# Mutating a minibinder against a CopG family transcriptional regulator

The target is a CopG family transcriptional regulator from Cytophagales.

Target sequence: MNDRKSLSISLGTHRQLEKLSDQLGLSHKDLVAIMLQFFAVTKLDPRYPKADAPDIVLKKLTDKVDSLDKRFIGFIREQEKEILKPMRADVQALRQAVESGLGGGVTPQQLEEQLTSVVEAVQTLVRLSFRTALVDNALRSEYKQQADQLIAQQNGL

Starting minibinder: DLSIAEKLESIFDQYEDILDEIDADDDSLKKLKKFAKDVVSLAKKFLKSLKKLVTGVEKNKTDDIKDALDDLEDAIDQMEELFDDFRDA

Predicted structure:
């Protein structure tokens, strides 16, 4: 019983098949069978090679994590100007008021206002830093899991 | 209000515990975790110095007031250095 079929391909296609077969250490028959299985399993359409390969997806995820880190650093730096500078001004005002108090007195209202402002600034700094670390941790764990899944799929070929 | 500062210190202790649970194996997350823990630690130091200031004013203890003001400015200096180091790292 003859269960073989022949396939006619151009010389250029045959050279490409031969080159890839040599690189992978496979016979032409085995390479063709493996390529067909690959497209059947992954459901990738070979007419559209712009579909992201696993290593391209990994790079995109890595670039996205790096971009988020730079955005977080920039966001925290903006809060430095909005929080730390007024906080230092409040402490300096407290020192000047106490030093004047050696000659003129600190009013209870001045002390209460400065303390309230400073406590709010501290609270905001801690909340922003804490939330940023938690969000970054959650995002990195999700991206790491996706990358590990893609690598496992690639290795299972 | 000193009771608010005490409540915040307790909340900040819980934040430190949660941050310690972050298993950071990426260099960027390690840096951010350390930054967040250092901010919380300095914030607790700052709140302790505020309580010392208020108590010193209430008891009219000039040396305690001066020490508390020095501690507050030192904590702000360390906070600014921490932000500068994080930005440059």
């Amino acid at each position: 019983m003859n269960d073989r079929k022949s396939l006619s391909i151009s010389l250029g296609t045959h050279r490409q098949l031969e080159k890839l077969s040599d690189q992978l250490g496979l016979s032409h028959k085995d390479l063709v069978a493996i390529m067909l299985q690959f497209f059947a399993v992954t459901k990738l359409d070979p007419r559209y090679p712009k579909a992201d390969a696993p290593d391209i997806v990994l790079k995109k995820l890595t670039d996205k994590v790096d971009s988020l880190d730079k955005r977080f650093i920039g966001f925290i730096r903006e809060q430095e100007k909005e929080i730390l500078k007024p906080m230092r001004a409040d402490v300096q005002a407290l020192r000047q008021a106490v030093e004047s108090g050696l000659g003129g007195g600190v009013t209870p209202q001045q002390l209460e206002e400065q303390l309230t402002s400073v406590v709010e600034a501290v609270q905001t700094l801690v909340r922003l830093s804490f939330r940023t670390a938690l969000v970054d941790n959650a995002l990195r764990s999700e991206y790491k899991q996706q990358a590990d899944q893609l690598i496992a799929q690639q290795n299972g070929l | 209000d000193l009771s608010i500062a005490e409540k915040l210190e307790s909340i900040f202790d819980q934040y430190e515990d949660i941050l310690d649970e972050i298993d950071a194996d990426d260099d960027s997350l390690k840096k951010l975790k350390k930054f967040a823990k250092d901010v919380v630690s300095l914030a607790k130091k700052f709140l302790k110095s505020l309580k010392k200031l208020v108590t010193g004013v209430e008891k009219n203890k000039t040396d305690d007031i001066k020490d508390a003001l020095d501690d507050l400015e030192d904590a702000i200096d360390q906070m600014e250095e921490l932000f500068d180091d994080f930005r440059d790292a």

All structures and changes in binding described here come from computation, not from measurement.

## The middle of helix 2 and the end of helix 3

The first variant, A43Y in the binder's helix 2, underperforms the starting design in silico. Ala43 only grazes target Val122 and Val126. Tyrosine may be too large for this spot, but the variant yields no reliable model of the complex, so its contacts are unknown. The starting design remains the incumbent, the best design so far.

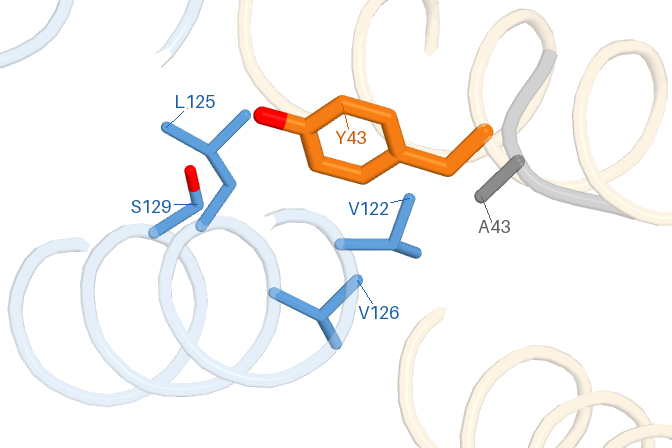
A43Y near target Val122, Leu125, Val126 and Ser129, with the old side chain in gray, the new one in orange and target residues in blue. Here and below, any dashes link polar atoms that lie close in one sampled model; the text goes by what most predictions agree on, which may be fewer bonds.

F86Y, near the end of helix 3, is predicted to strengthen binding. Phe86 rests against target Ile73 and Ile76; tyrosine keeps both and adds target Phe72, which binder Phe35 now touches too. The hydroxyl has no evident hydrogen-bond partner, so the benefit may come from fuller packing on this hydrophobic patch. This variant becomes the incumbent.

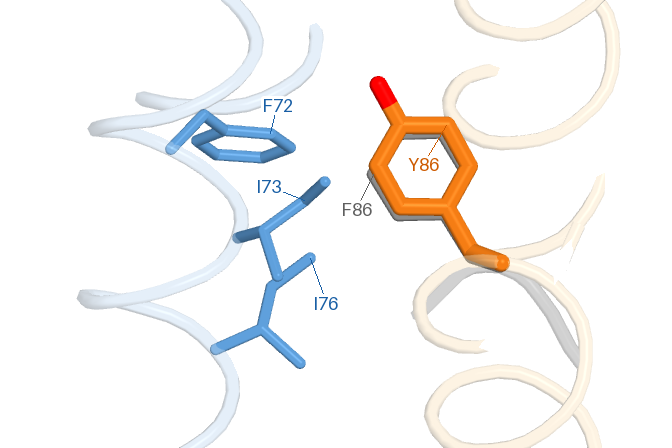
F86Y with target Phe72, Ile73 and Ile76.

## Around the loop between helices 1 and 2

With I22V in the loop and L29E in helix 2, predicted binding is essentially unchanged. Binder residue 22 moves from target Ala133 and Asn137 to Leu139 and Tyr143. Leu29 lies against target Asp136, Asn137 and Arg140, whereas glutamate merely brushes Leu139. The salt bridge from binder Asp26 to target Arg140 disappears, but helix 1 picks up target Gln153 and Leu157, perhaps compensating. Neither mutation is kept.

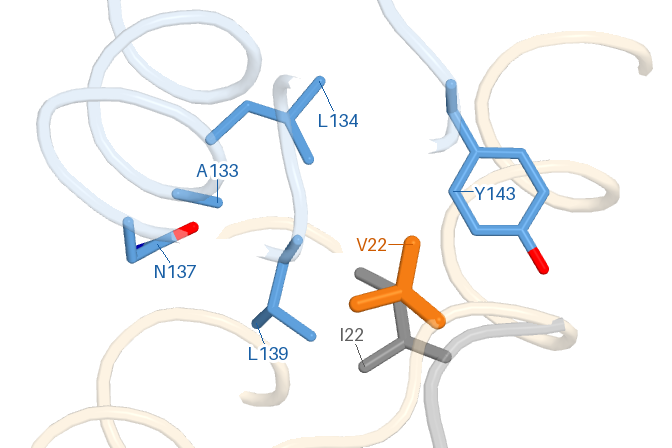
I22V with target Ala133, Leu134, Asn137, Leu139 and Tyr143.

## The inner faces of helices 3 and 2

Pairing L72M with E80F, both in helix 3, improves predicted binding. Met72 touches target Val91 just as leucine does. Binder Glu80 has mixed surroundings: it contacts target Leu84 and forms a salt bridge with Arg88, but sits near the target's own Glu80, a like charge. Phenylalanine gives up the bridge, removes the repulsion and lies across target Glu80, Leu84, Lys85 and Arg88. Long charged side chains have hydrocarbon stems on which a ring can rest, which may explain the gain, although neither mutation is tested alone. Both are carried forward.

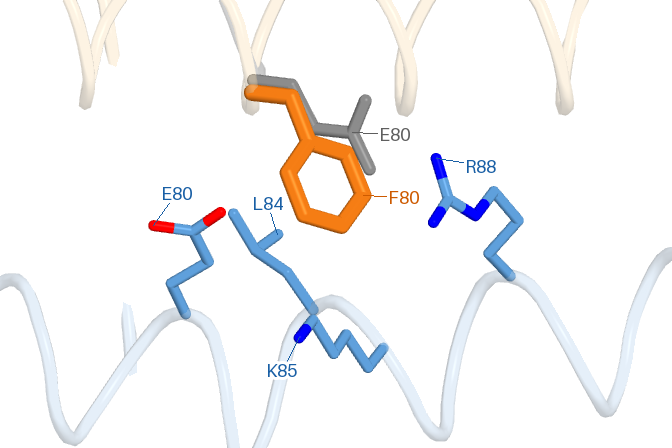
E80F with target Glu80, Leu84, Lys85 and Arg88.

L50A, in helix 2, outperforms the new incumbent in silico. Despite being smaller, alanine preserves the contact with target Leu115. Binder Leu2 now reaches Leu115 too, and binder Ile4 and Leu47 meet target Val119, while some packing is lost elsewhere, including binder Leu69 on target Leu94. Removing bulk plausibly lets this end of the binder settle closer to the target helix. Ala50 joins the incumbent.

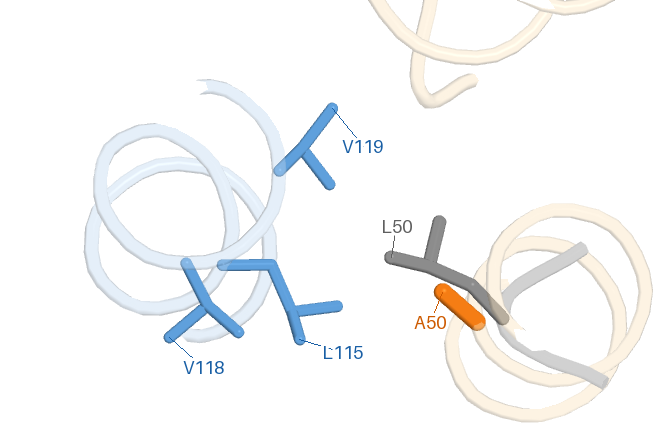
L50A with target Leu115, Val118 and Val119.

## The edges of the interface

D1E at the N-terminus, together with E58A at the end of helix 2, makes no appreciable difference to predicted binding. The backbone of Asp1 hydrogen-bonds to target Glu112, which Glu1 hardly contacts. Ala58 retains the packing of Glu58 on target Pro108 without placing a negative charge near Glu112. That relief may be offset by the missing hydrogen bond and by binder Leu2 leaving target Leu115. The incumbent stays.

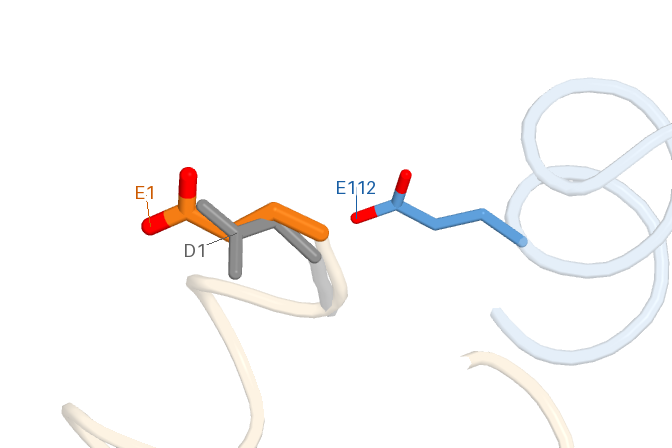
D1E with target Glu112.

Predicted binding also holds level with L32G in helix 2 and L69F in helix 3. Leu32 covers target Phe72, Thr132, Ala133 and Asp136, and glycine, lacking a side chain, keeps only faint contact there. Meanwhile, phenylalanine extends the reach of binder position 69 from target Arg95 to Leu94 and Val98. A loss at one end may cancel a gain at the other, so this does not show that Leu32 is dispensable. The pair is dropped.

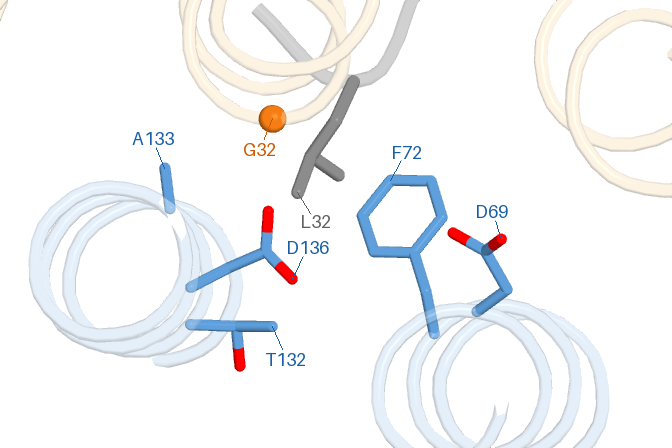
L32G with target Asp69, Phe72, Thr132, Ala133 and Asp136.

## Opposite target Val126, Arg95 and Leu84

V40I, in helix 2, is predicted to bind about as well as the incumbent and is not adopted. The extra methyl group turns a glancing contact with target Val126 into proper packing. Other contacts shift both ways: binder Phe35 gains target Phe75, for example, while binder Ile4 loses target Val119. A better local fit need not improve the whole complex.

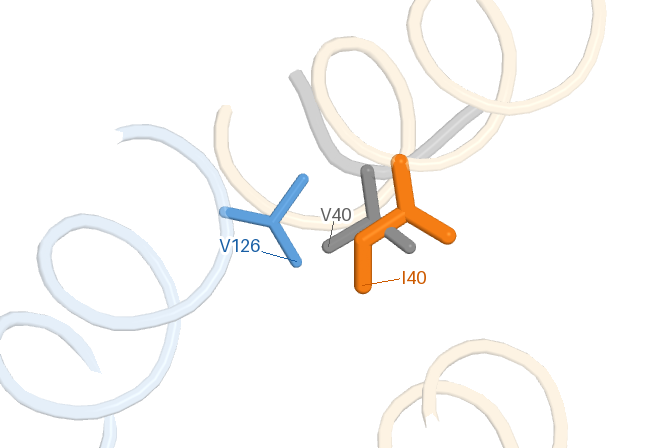
V40I with target Val126.

Shortening an acid in helix 3 with E73D leaves predicted binding effectively unchanged. Glu73 both touches target Val91 and forms a salt bridge with Arg95. Aspartate keeps only the bridge, suggesting that the extra reach matters little here. The incumbent retains Glu73.

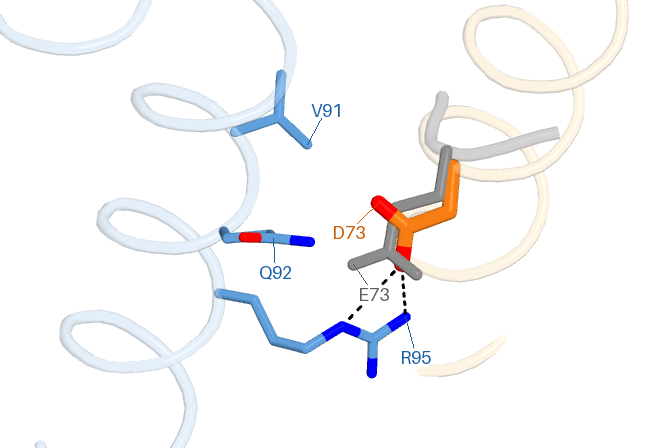
E73D with target Val91, Gln92 and Arg95.

F80Y, also in helix 3, performs on a par with the incumbent in silico. Tyrosine still rests on target Glu80 and Leu84, but trades the packing of Phe80 on Lys85 and Arg88 for a hydrogen bond to the Lys85 backbone. A hydroxyl gives up bonds to water to make such a contact, which may explain the even exchange. Phe80 stays.

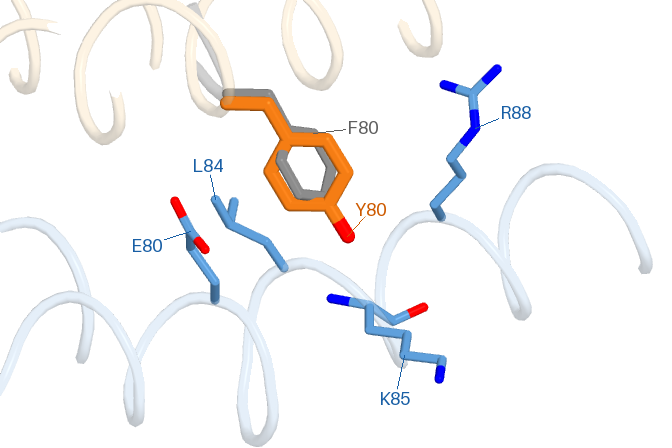
F80Y with target Glu80, Leu84, Lys85 and Arg88.

## Helices 1 and 2 along the target's long hydrophobic stripe

Combining I11K and Y15L in helix 1 reduces predicted binding. Binder position 11 makes no consistent target contact as either isoleucine or lysine. Tyr15 spans target Val126 and Phe130, whereas leucine reaches only Phe130, and the salt bridge from binder Asp26 to target Arg140 is also lost. Thinner hydrophobic coverage is a plausible cause, though Lys11 could be disturbing the binder itself. Both mutations are discarded.

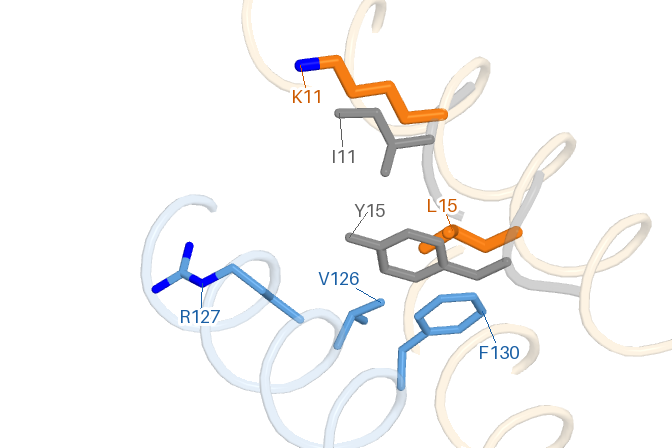
The Y15L and I11K variant with target Val126, Arg127 and Phe130.

A43F, in helix 2, is predicted to weaken binding greatly and is set aside. Where Ala43 skims target Val122 and Val126, the ring packs against Val122. However, binder Phe12 loses that same valine, and binder Leu2 and Ile4 come away from target Leu115 and Val119. Together with the less certain tyrosine result, this suggests that an aromatic ring here props the helices apart.

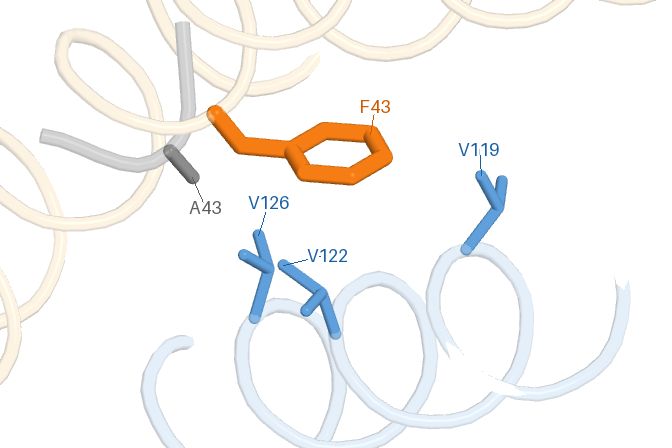
A43F with target Val119, Val122 and Val126.

## Side-chain shape and charge across the three helices

The helix 3 mutation M79I underperforms in silico and is not kept. Methionine and isoleucine both contact target Leu84, so the local contacts do not explain the result. Isoleucine branches close to the backbone and may fit less easily than flexible methionine; far away, binder Val54 and Val57 lose target Glu112 and Pro108.

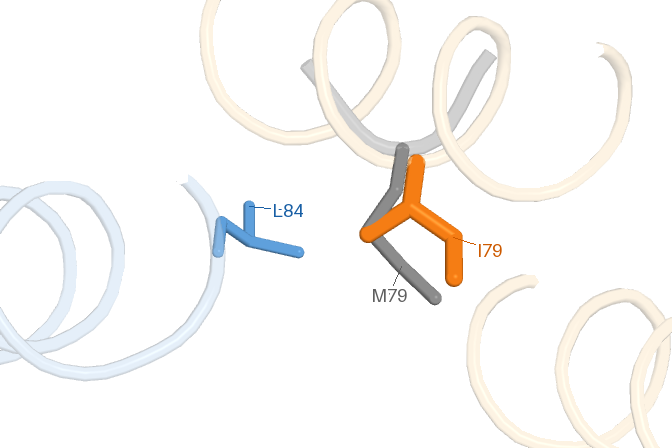
M79I with target Leu84.

With L47A in helix 2 and L69R in helix 3, predicted binding is sharply reduced. Alanine gives up the contact of Leu47 with target Val119, and binder Leu2 and Ile4 lose their packing on target Leu115 and Val119. Like Leu69, arginine lies against target Arg95, adding contact with Val98 and a salt bridge to Glu99, but it also brings positive charges together. The missing hydrophobic contact, the repulsion or both could be responsible. The incumbent stands.

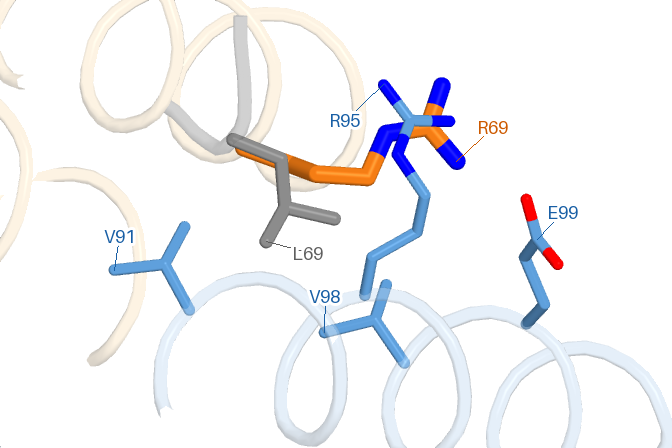
L69R with target Val91, Arg95, Val98 and Glu99.

Y15W in helix 1, made with F35Q in helix 2, is predicted to weaken binding by a wide margin. Tryptophan keeps the contacts of Tyr15 with target Val126 and Phe130 and adds Arg127. Phe35 fits against target Phe72, Ile76 and Ser129, of which polar glutamine retains only Phe72. Losing that ring from a largely hydrophobic patch is a likely cost, but the bulky tryptophan may contribute, as binder Leu2 and Ile4 again lose their packing. Neither mutation is retained.

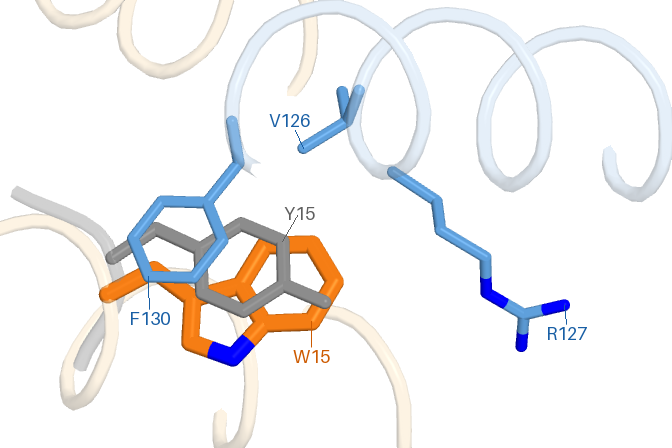
Y15W with target Val126, Arg127 and Phe130.

Reversing a charge in helix 3 with E73R reduces predicted binding, leaving the incumbent in place. The packing of Glu73 on target Val91 and its salt bridge to Arg95 give way to a positive charge beside Arg95. The neighboring bridge from binder Asp77 to target Arg88 also goes. Since aspartate is tolerated here, charge appears to matter more than length.

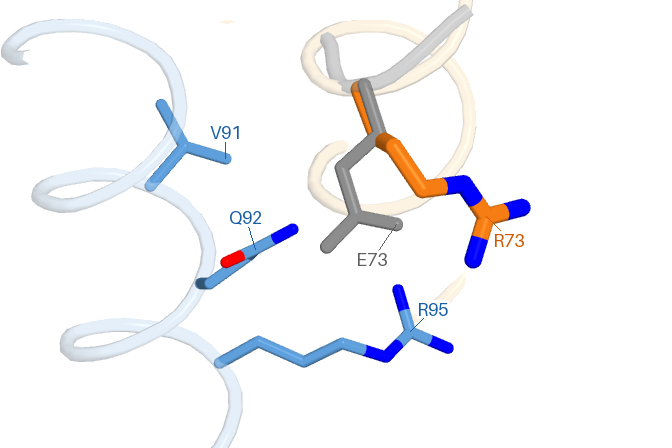
E73R with target Val91, Gln92 and Arg95.

## What the target asks of a binder

The best design carries L50A, L72M, E80F and F86Y. It far outperforms the starting design in silico, and its interface is modelled with confidence.

Final sequence: DLSIAEKLESIFDQYEDILDEIDADDDSLKKLKKFAKDVVSLAKKFLKSAKKLVTGVEKNKTDDIKDALDDMEDAIDQMFELFDDYRDA

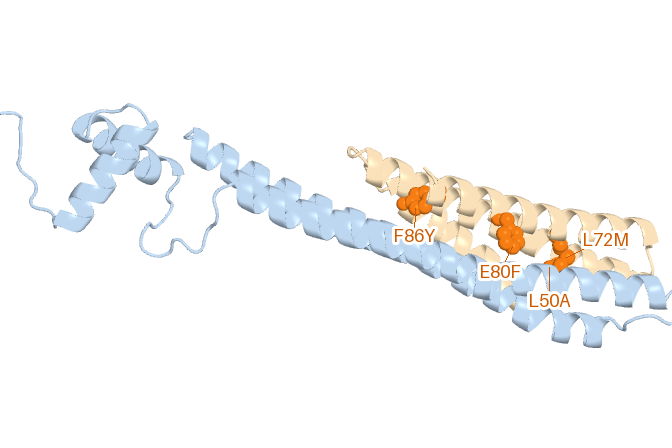
The whole final complex, with the target in pale blue, the binder in pale orange and side chains that differ from the start as orange spheres.

The predictions favor hydrophobic coverage of the target stripe from Leu111 to Phe130, supplied by binder residues including Leu2, Ile4, Phe12, Tyr15, Phe46 and Leu47. Within that surface, small side chains suit binder positions 43 and 50, with alanine serving at both.

Aromatic binder residues cover the other main patches. Phe35 and Tyr86 face target Phe72 and Ile76, with tyrosine preferred to phenylalanine at 86. Around target Leu84 lie Phe83, either phenylalanine or tyrosine at 80, and Met79, which fares better than isoleucine. Acidic binder residues at 70, 73 and 77 complement target Arg95 and Arg88, and either acid works at 73.

The predictions argue against aromatic rings at binder position 43, leucine bulk at 50 and a positive charge at 73. Replacing binder Tyr15, Phe35 or Leu47, or putting arginine at 69, also looks risky, though that evidence comes only from paired mutations.